Researcher: The target is a bacterial Roadblock/LAMTOR2 domain-containing protein, possibly just one domain of it, and the binder is a 73-residue minibinder.

Target: MMEKIEELLNQLIRKVPQIRAAAVVNTEGIVISSVLEGDISEENFGAMSAALLGLGDSVLSEVKGGKLSEIYVKGIDKMILLSKISKDHLLSLSISSDAPLGLLLVEVRKTAKLISSVLVEIEKSQPAVDISDLLGGDTSIIEGLSFKDLLEE

Starting binder: MKISRRELRRLARRVYRIIRRYRRARRAGPGLSPEARRRFENAVRFFDAVLPVLLRMPGYSREFRTMARRIRA

The two are predicted to dock like this:
Amino acid sequence: MMEKIEELLNQLIRKVPQIRAAAVVNTEGIVISSVLEGDISEENFGAMSAALLGLGDSVLSEVKGGKLSEIYVKGIDKMILLSKISKDHLLSLSISSDAPLGLLLVEVRKTAKLISSVLVEIEKSQPAVDISDLLGGDTSIIEGLSFKDLLEE
Amino acid sequence: MKISRRELRRLARRVYRIIRRYRRARRAGPGLSPEARRRFENAVRFFDAVLPVLLRMPGYSREFRTMARRIRA
Repeated sequence: MMEKIEELLNQLIRKVPQIRAAAVVNTEGIVISSVLEGDISEENFGAMSAALLGLGDSVLSEVKGGKLSEIYVKGIDKMILLSKISKDHLLSLSISSDAPLGLLLVEVRKTAKLISSVLVEIEKSQPAVDISDLLGGDTSIIEGLSFKDLLEE
Repeated sequence: MKISRRELRRLARRVYRIIRRYRRARRAGPGLSPEARRRFENAVRFFDAVLPVLLRMPGYSREFRTMARRIRA
């Protein structure tokens, strides 16, 4: 399964060679799968992506701009592109600034959709989980965490 | 109460956020209030209890193993 996501990242890089780093990251900054050049810290790349996502969400909330879709940070030599895959994951890229932007955006959006489908596909055949059984019947943990509120977000 | 595996993963990610925020707050100040400490302890117990199920989920085990490792650090 992780090999399939890594293959999708490799396919993206082959289509847009200006991409120097590609990662699927969760919203807490944990890298799920990546294709990185050897001098890039996976941990730092993930943390940067989560921080940018958090600021992007805050800015959009303030200006009532809707749900975050993409973030660009353009430098002289490179740019960073974040593309939301789902509520829980994003596609994070480091790209040479000379990349053809039209092609880049088309391929990135297509790749994000494919990755989302891979992540959802695993879910279809799995049975529900009884949280009370996992907690050994201790429902005080559930009350203390306000799980109802957490689930509904 | 029964939830889907996707819902469980989302809940675990949110609980991880709680743990991380409270660890940072504990390091930065004189310690946690009794209420904050209880919420932190419940979050850790929940995460530890559900982690074995999360680690058996195809395609997601690396994500949650990494989270578990960072909670220990």

What is the site like?

Modeller: It spans helices, strands and loops, including much of the target's C-terminal stretch. All structures and outcomes here come from prediction, not from an assay. Each variant mutates the binder and is compared with the reference, the best design so far.

Researcher: What does L11I do in helix 1?

Modeller: Leu11 has no dependable contacts, since the starting binder cannot be placed reliably. The variant ranks about the same. Its placement is just as uncertain, so the start remains the reference.

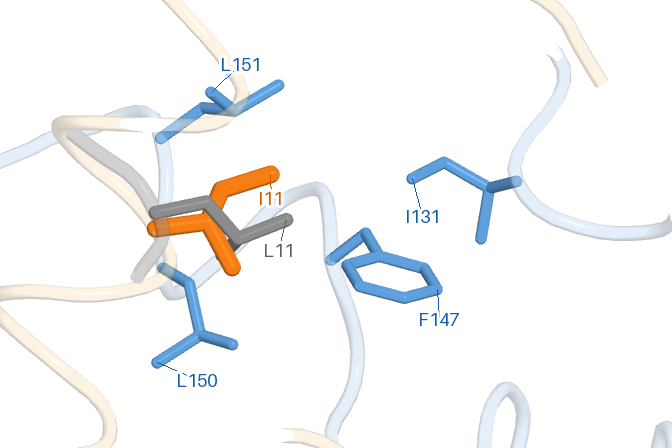
L11I near target Phe147, Leu150 and Leu151, with the old side chain gray, the new one orange and target residues blue. The close-ups each come from a single predicted structure, whose polar contacts are dashed; the description keeps to bonds found in a majority of the models.

Researcher: And R13Y, in the same helix?

Modeller: Arg13 likewise has no settled partners. Predicted affinity rises sharply, making this the reference. Tyr13 lies against target Asn26, Glu28 and Asp88 and hydrogen-bonds to His89. A ring with a polar tip probably suits this polar patch and anchors the binder.

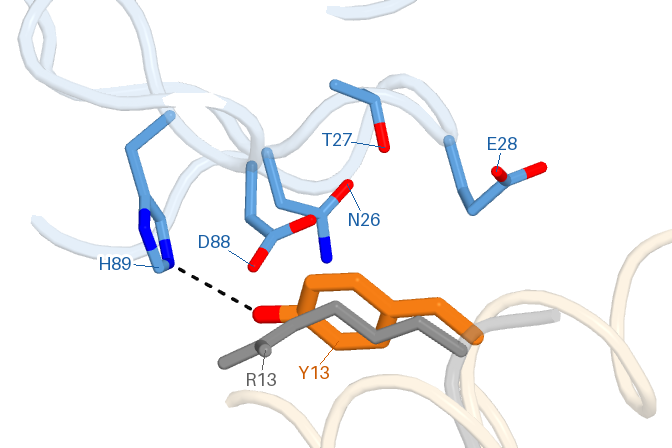
R13Y with target Asn26, Glu28, Asp88 and His89.

Researcher: What about Y13R with N42D?

Modeller: Tyr13 holds that patch, while Asn42 in helix 2 touches target Ile141 and Leu145. The pair comes out far behind in the prediction. Asp42 keeps those neighbours, but Arg13 retains only target Asp88, through a salt bridge. I suspect the lost ring, though either mutation could contribute.

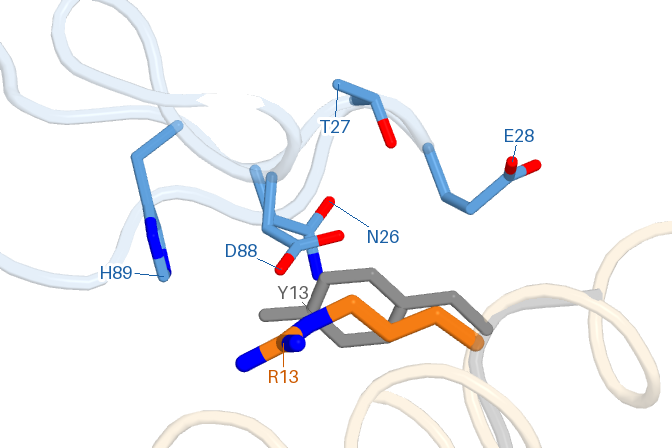
Y13R with target Asn26, Glu28, Asp88 and His89.

Researcher: Suppose the only mutation is N42L.

Modeller: Asn42 rests on target Ile141 and Leu145. This variant ranks lower. Leu42 adds target Gly144, while binder Arg9 loses its salt bridge to Asp88 and Arg6 gains one. The contacts offer no clear explanation.

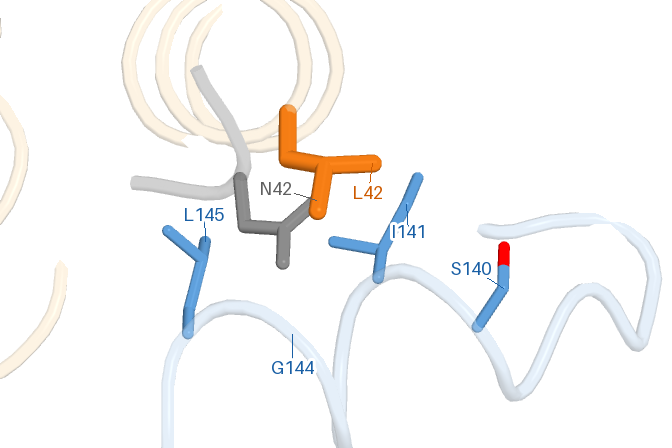
N42L with target Ile141, Gly144 and Leu145.

Researcher: How do K2M, R5F, Y16F and A49R fare together?

Modeller: Lys2, in the opening loop, touches target Asp130. In helix 1, Arg5 contacts target Gln126, Pro127 and Val129, and Tyr16 meets Glu28. Ala49 in helix 2 grazes target Leu134 and Leu135. The set ranks better, and all four carry forward. Met2 spreads across target Ala128 to Asp130, Phe5 meets Glu123 and Gln126, Phe16 keeps Glu28, and Arg49 hydrogen-bonds to Leu135's backbone. Broader coverage of this stretch may help, but no single mutation can be credited.

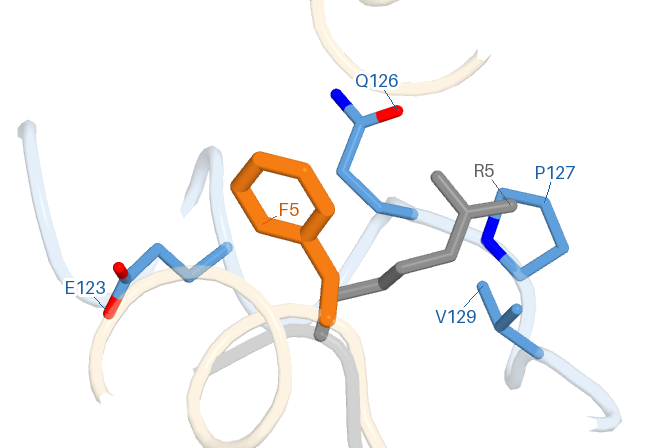
R5F with target Glu123, Gln126, Pro127 and Val129.

Researcher: What happens with R10H in helix 1?

Modeller: Arg10 forms salt bridges with target Asp88 and Glu153. Predicted affinity falls. His10 hydrogen-bonds to Asp88 but makes neither bridge, and in this setting it apparently gains nothing to compensate.

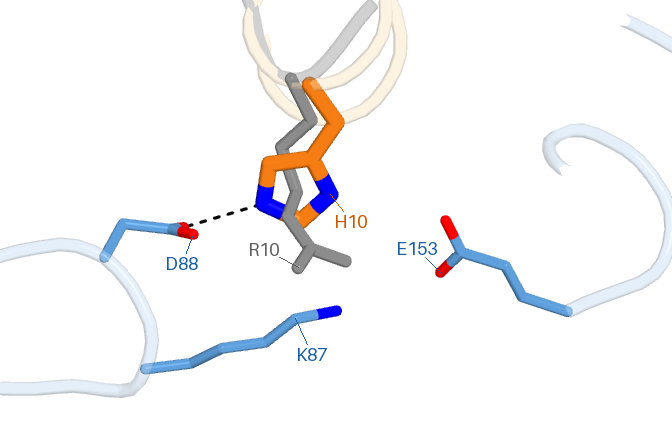
R10H with target Lys87, Asp88 and Glu153.

Researcher: And R9Q combined with N42L?

Modeller: Arg9 in helix 1 pairs with target Asp88 and Glu123. Asn42 touches target Ile141 and Leu145 and hydrogen-bonds to Ser140's backbone. The combination ranks worse. Gln9 only brushes target His89 and Glu123, and Leu42 trades its predecessor's hydrogen bond for contact with Gly144. Either loss of polar bonding might matter.

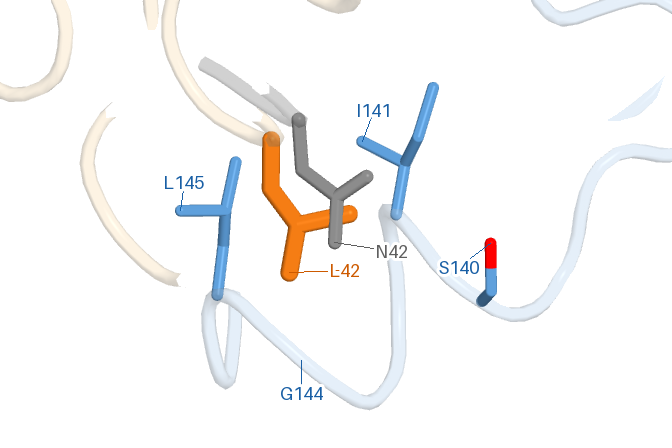
N42L with target Ser140, Ile141, Gly144 and Leu145.

Researcher: What does Y13R do alone?

Modeller: Tyr13 still contacts target Asn26, Glu28, Asp88 and His89. Without it, predicted affinity falls steeply. Arg13 hydrogen-bonds to target Thr27, touches Glu28 and pairs with Asp88, but loses Asn26 and His89. Even beside acidic residues, a positive charge seems a poor substitute for tyrosine's fit.

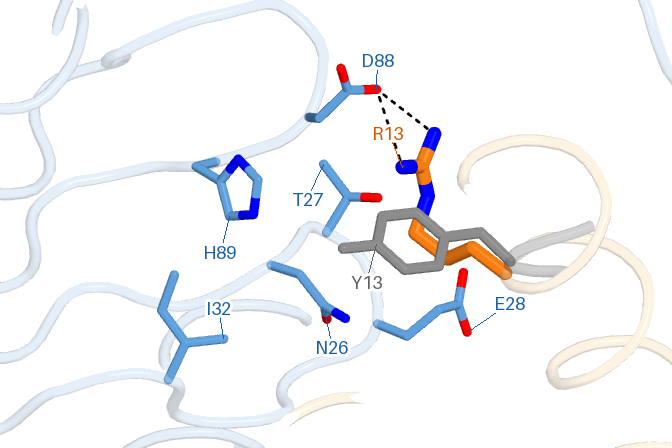
Y13R with target Asn26, Thr27, Glu28, Asp88 and His89.

Researcher: What about V53F in helix 2?

Modeller: Val53 touches target Leu134. The variant comes out ahead in the prediction and becomes the reference. Phe53 reaches target Val129 as well, and binder Leu8 gains contact with Leu134. The larger ring plausibly fills out a hydrophobic cluster.

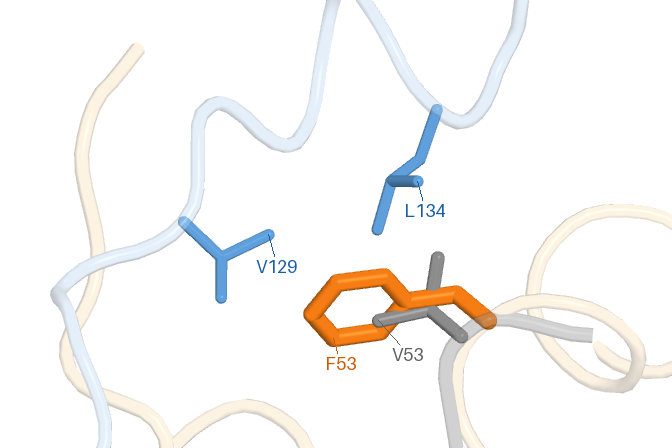
V53F with target Val129 and Leu134.

Researcher: And L8V in helix 1?

Modeller: Leu8 sits against target Val129 and Leu134. The mutation ranks lower. Val8 keeps only Leu134, and binder Phe46 loses target Ile131. Valine is probably too short to complete the cluster.

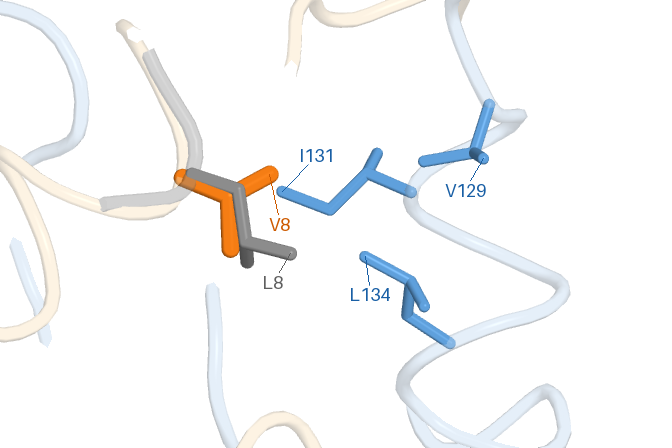
L8V with target Val129, Ile131 and Leu134.

Researcher: What if R10H and N42L come together?

Modeller: Arg10 now pairs with target Asp88 but lies near the like-charged Lys87, and Asn42 touches target Gly144 and Leu145. Predicted affinity rises, so both enter the reference. His10 contacts target Lys87 and Leu151 and hydrogen-bonds to Asp88 and the backbones of Leu150 and Glu153. Leu42 adds target Ile141, and binder Arg14 gains salt bridges to Glu28 and Asp88. Relieved repulsion and a better-held target tail may explain it. Each mutation ranked worse alone, but before V53F, so either their pairing or the background could be responsible.

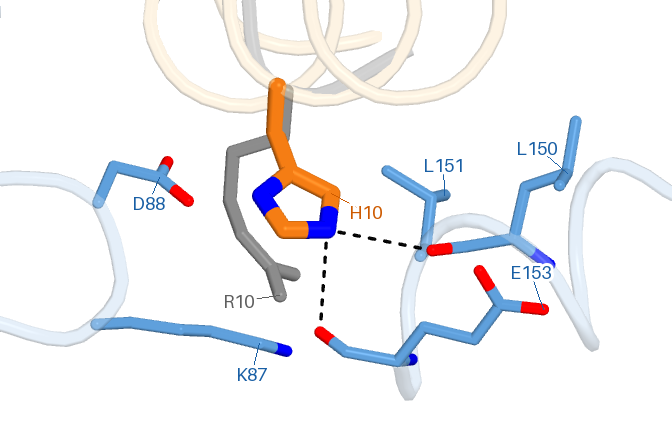
R10H with target Lys87, Asp88, Leu150, Leu151 and Glu153.

Researcher: How about F5S, E7D, L11Y and R45N?

Modeller: Phe5 touches target Gln126, Glu7 touches Leu151, and Leu11 nestles against Phe147, Leu150 and Leu151. Arg45 in helix 2 pairs with target Asp138, hydrogen-bonds to Ser140 and touches Ile141. This set ranks far worse. Ser5 bonds to target Pro127's backbone and Tyr11 to Asp149, but Asp7 and Tyr11 both lose Leu151, and Asn45 hardly reaches Ile141. The hold on the tail probably loosens, with no one mutation clearly to blame.

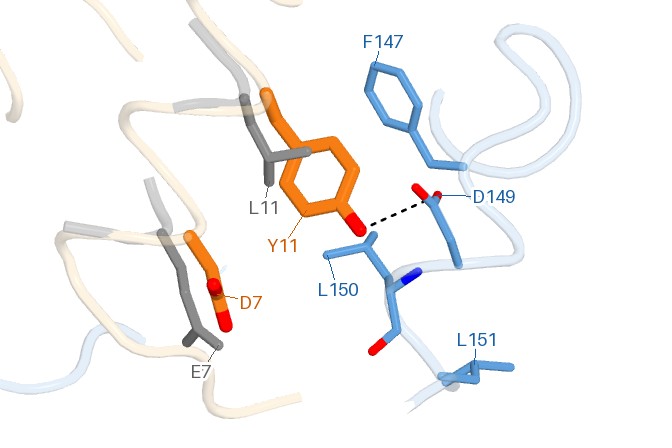
L11Y and E7D with target Phe147, Asp149, Leu150 and Leu151.

Researcher: And L11M with Y13S?

Modeller: Leu11 covers that same hydrophobic trio, and Tyr13 occupies its polar patch. The pair comes out well behind in the prediction. Met11 loses target Leu150, Ser13 merely skims Thr27 and Glu28, and binder Arg14 loses its bridges to Glu28 and Asp88. Serine likely leaves a gap, although methionine may add to the cost.

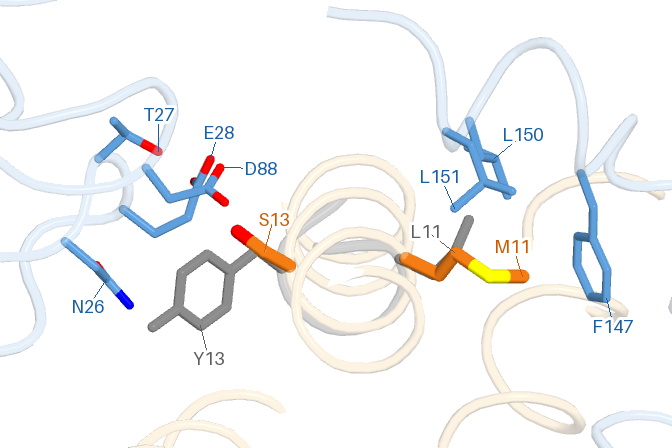
Y13S and L11M with target Thr27, Glu28, Asp88, Phe147, Leu150 and Leu151.

Researcher: What do Y13K and M57N give?

Modeller: Tyr13 has its usual partners, including target His89, and Met57, in a binder loop, touches target Gln126. There is a large fall in predicted affinity. Asn57 hydrogen-bonds to Gln126, while Lys13 behaves like arginine, reaching target Thr27, Glu28 and Asp88 but missing Asn26 and His89. That resemblance points to position 13, without clearing M57N.

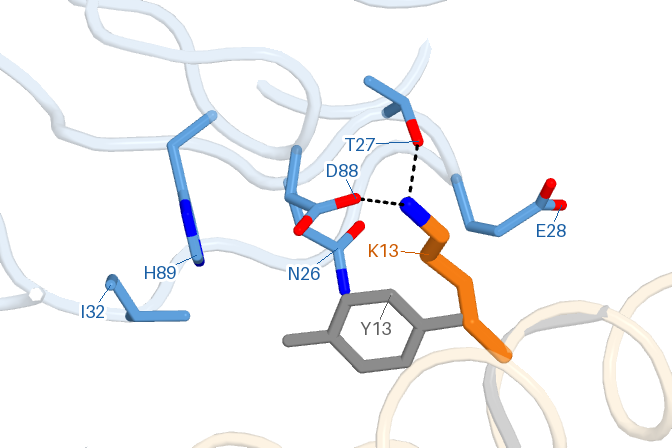
Y13K with target Asn26, Thr27, Glu28, Asp88 and His89.

Researcher: How does R14K fare in helix 1?

Modeller: Arg14 bridges target Glu28, Asp88 and Glu153, bonds to Glu153's backbone and touches Leu150. Lysine ranks worse. It keeps Leu150 and the Glu153 salt bridge only. Arginine's broad guanidinium group can presumably engage several acids in a way lysine's amine cannot.

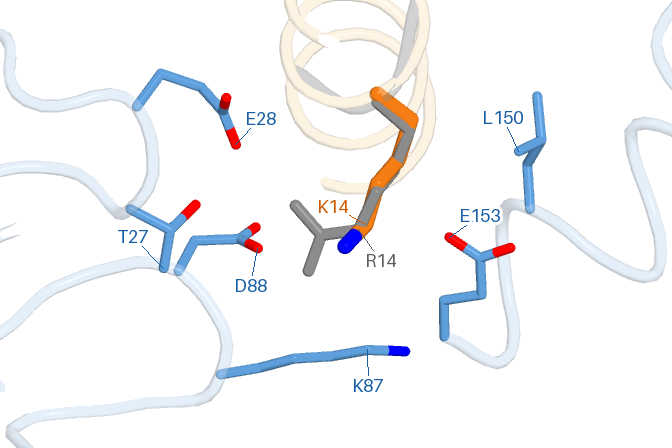
R14K with target Glu28, Asp88, Leu150 and Glu153.

Researcher: And Y60W in helix 3?

Modeller: Tyr60 leans on target Ile122. Predicted affinity falls. Trp60 adds the target's Met2, but binder Phe46 loses target Ile131 and Arg14 loses its backbone bond to Glu153. The bulkier ring may nudge the binder out of position.

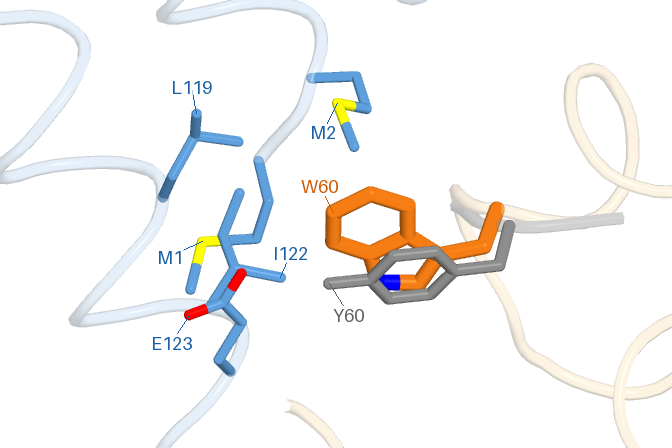
Y60W with target Met2 and Ile122.

Researcher: What about L8F, L11S, R17K and R45F?

Modeller: Leu8 touches target Val129, and Leu11 covers Phe147, Leu150 and Leu151. Arg17 in helix 1 pairs with target Glu28, and Arg45 bonds to Asp138 and Ser140. The variant ranks much lower. Phe8 adds target Ile131 and Leu134, and Phe45 shifts to Ile142 and Phe147, but Ser11 keeps only Leu151, and the salt bridges from positions 17 and 45 vanish. Those losses seem to outweigh the new packing, though the mutations cannot be separated.

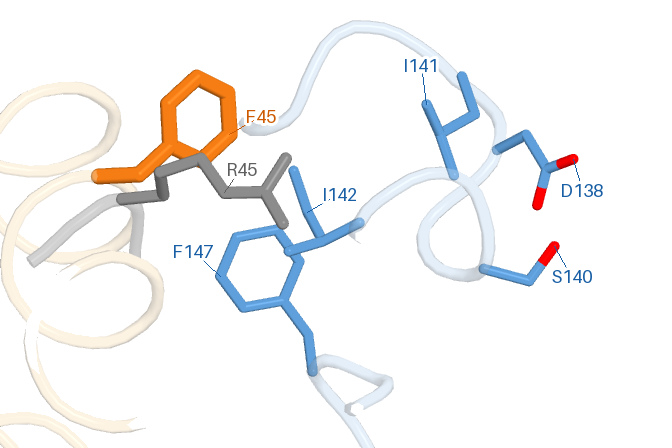
R45F with target Asp138, Ser140, Ile142 and Phe147.

Researcher: Which design is best overall?

Modeller: The one carrying K2M, R5F, R10H, R13Y, Y16F, N42L, A49R and V53F. It ranks far better than the start, with a confidently predicted interface.

Its sequence: MMISFRELRHLAYRVFRIIRRYRRARRAGPGLSPEARRRFELAVRFFDRVLPFLLRMPGYSREFRTMARRIRA

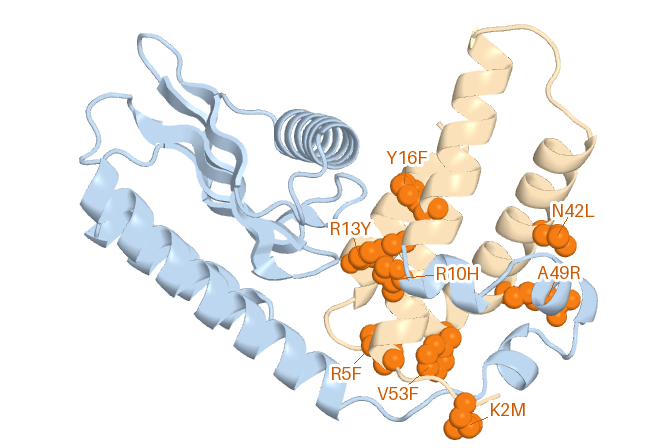
The final complex, with the target pale blue, the binder pale orange and side chains that differ from the start as orange spheres.

Researcher: So what does this target want from a binder?

Modeller: Above all, the predictions favor tyrosine at binder position 13, against target Asn26, Glu28, Asp88 and His89, with arginine at 14 linking the surrounding acids. They also favor Leu8 and Phe53, hydrophobic side chains large enough to reach target Val129 and, between them, Leu134.

Less certainly, since the evidence comes from combined mutations, they favor Leu11 on the target's hydrophobic tail and arginines at 9, 17 and 45 facing acidic residues. His10 and Leu42 are favored only as a pair, with Phe53 present.

They argue against replacing Tyr13 with a basic or small residue, shortening Leu8, swapping Arg14 for lysine, or enlarging Tyr60 to tryptophan.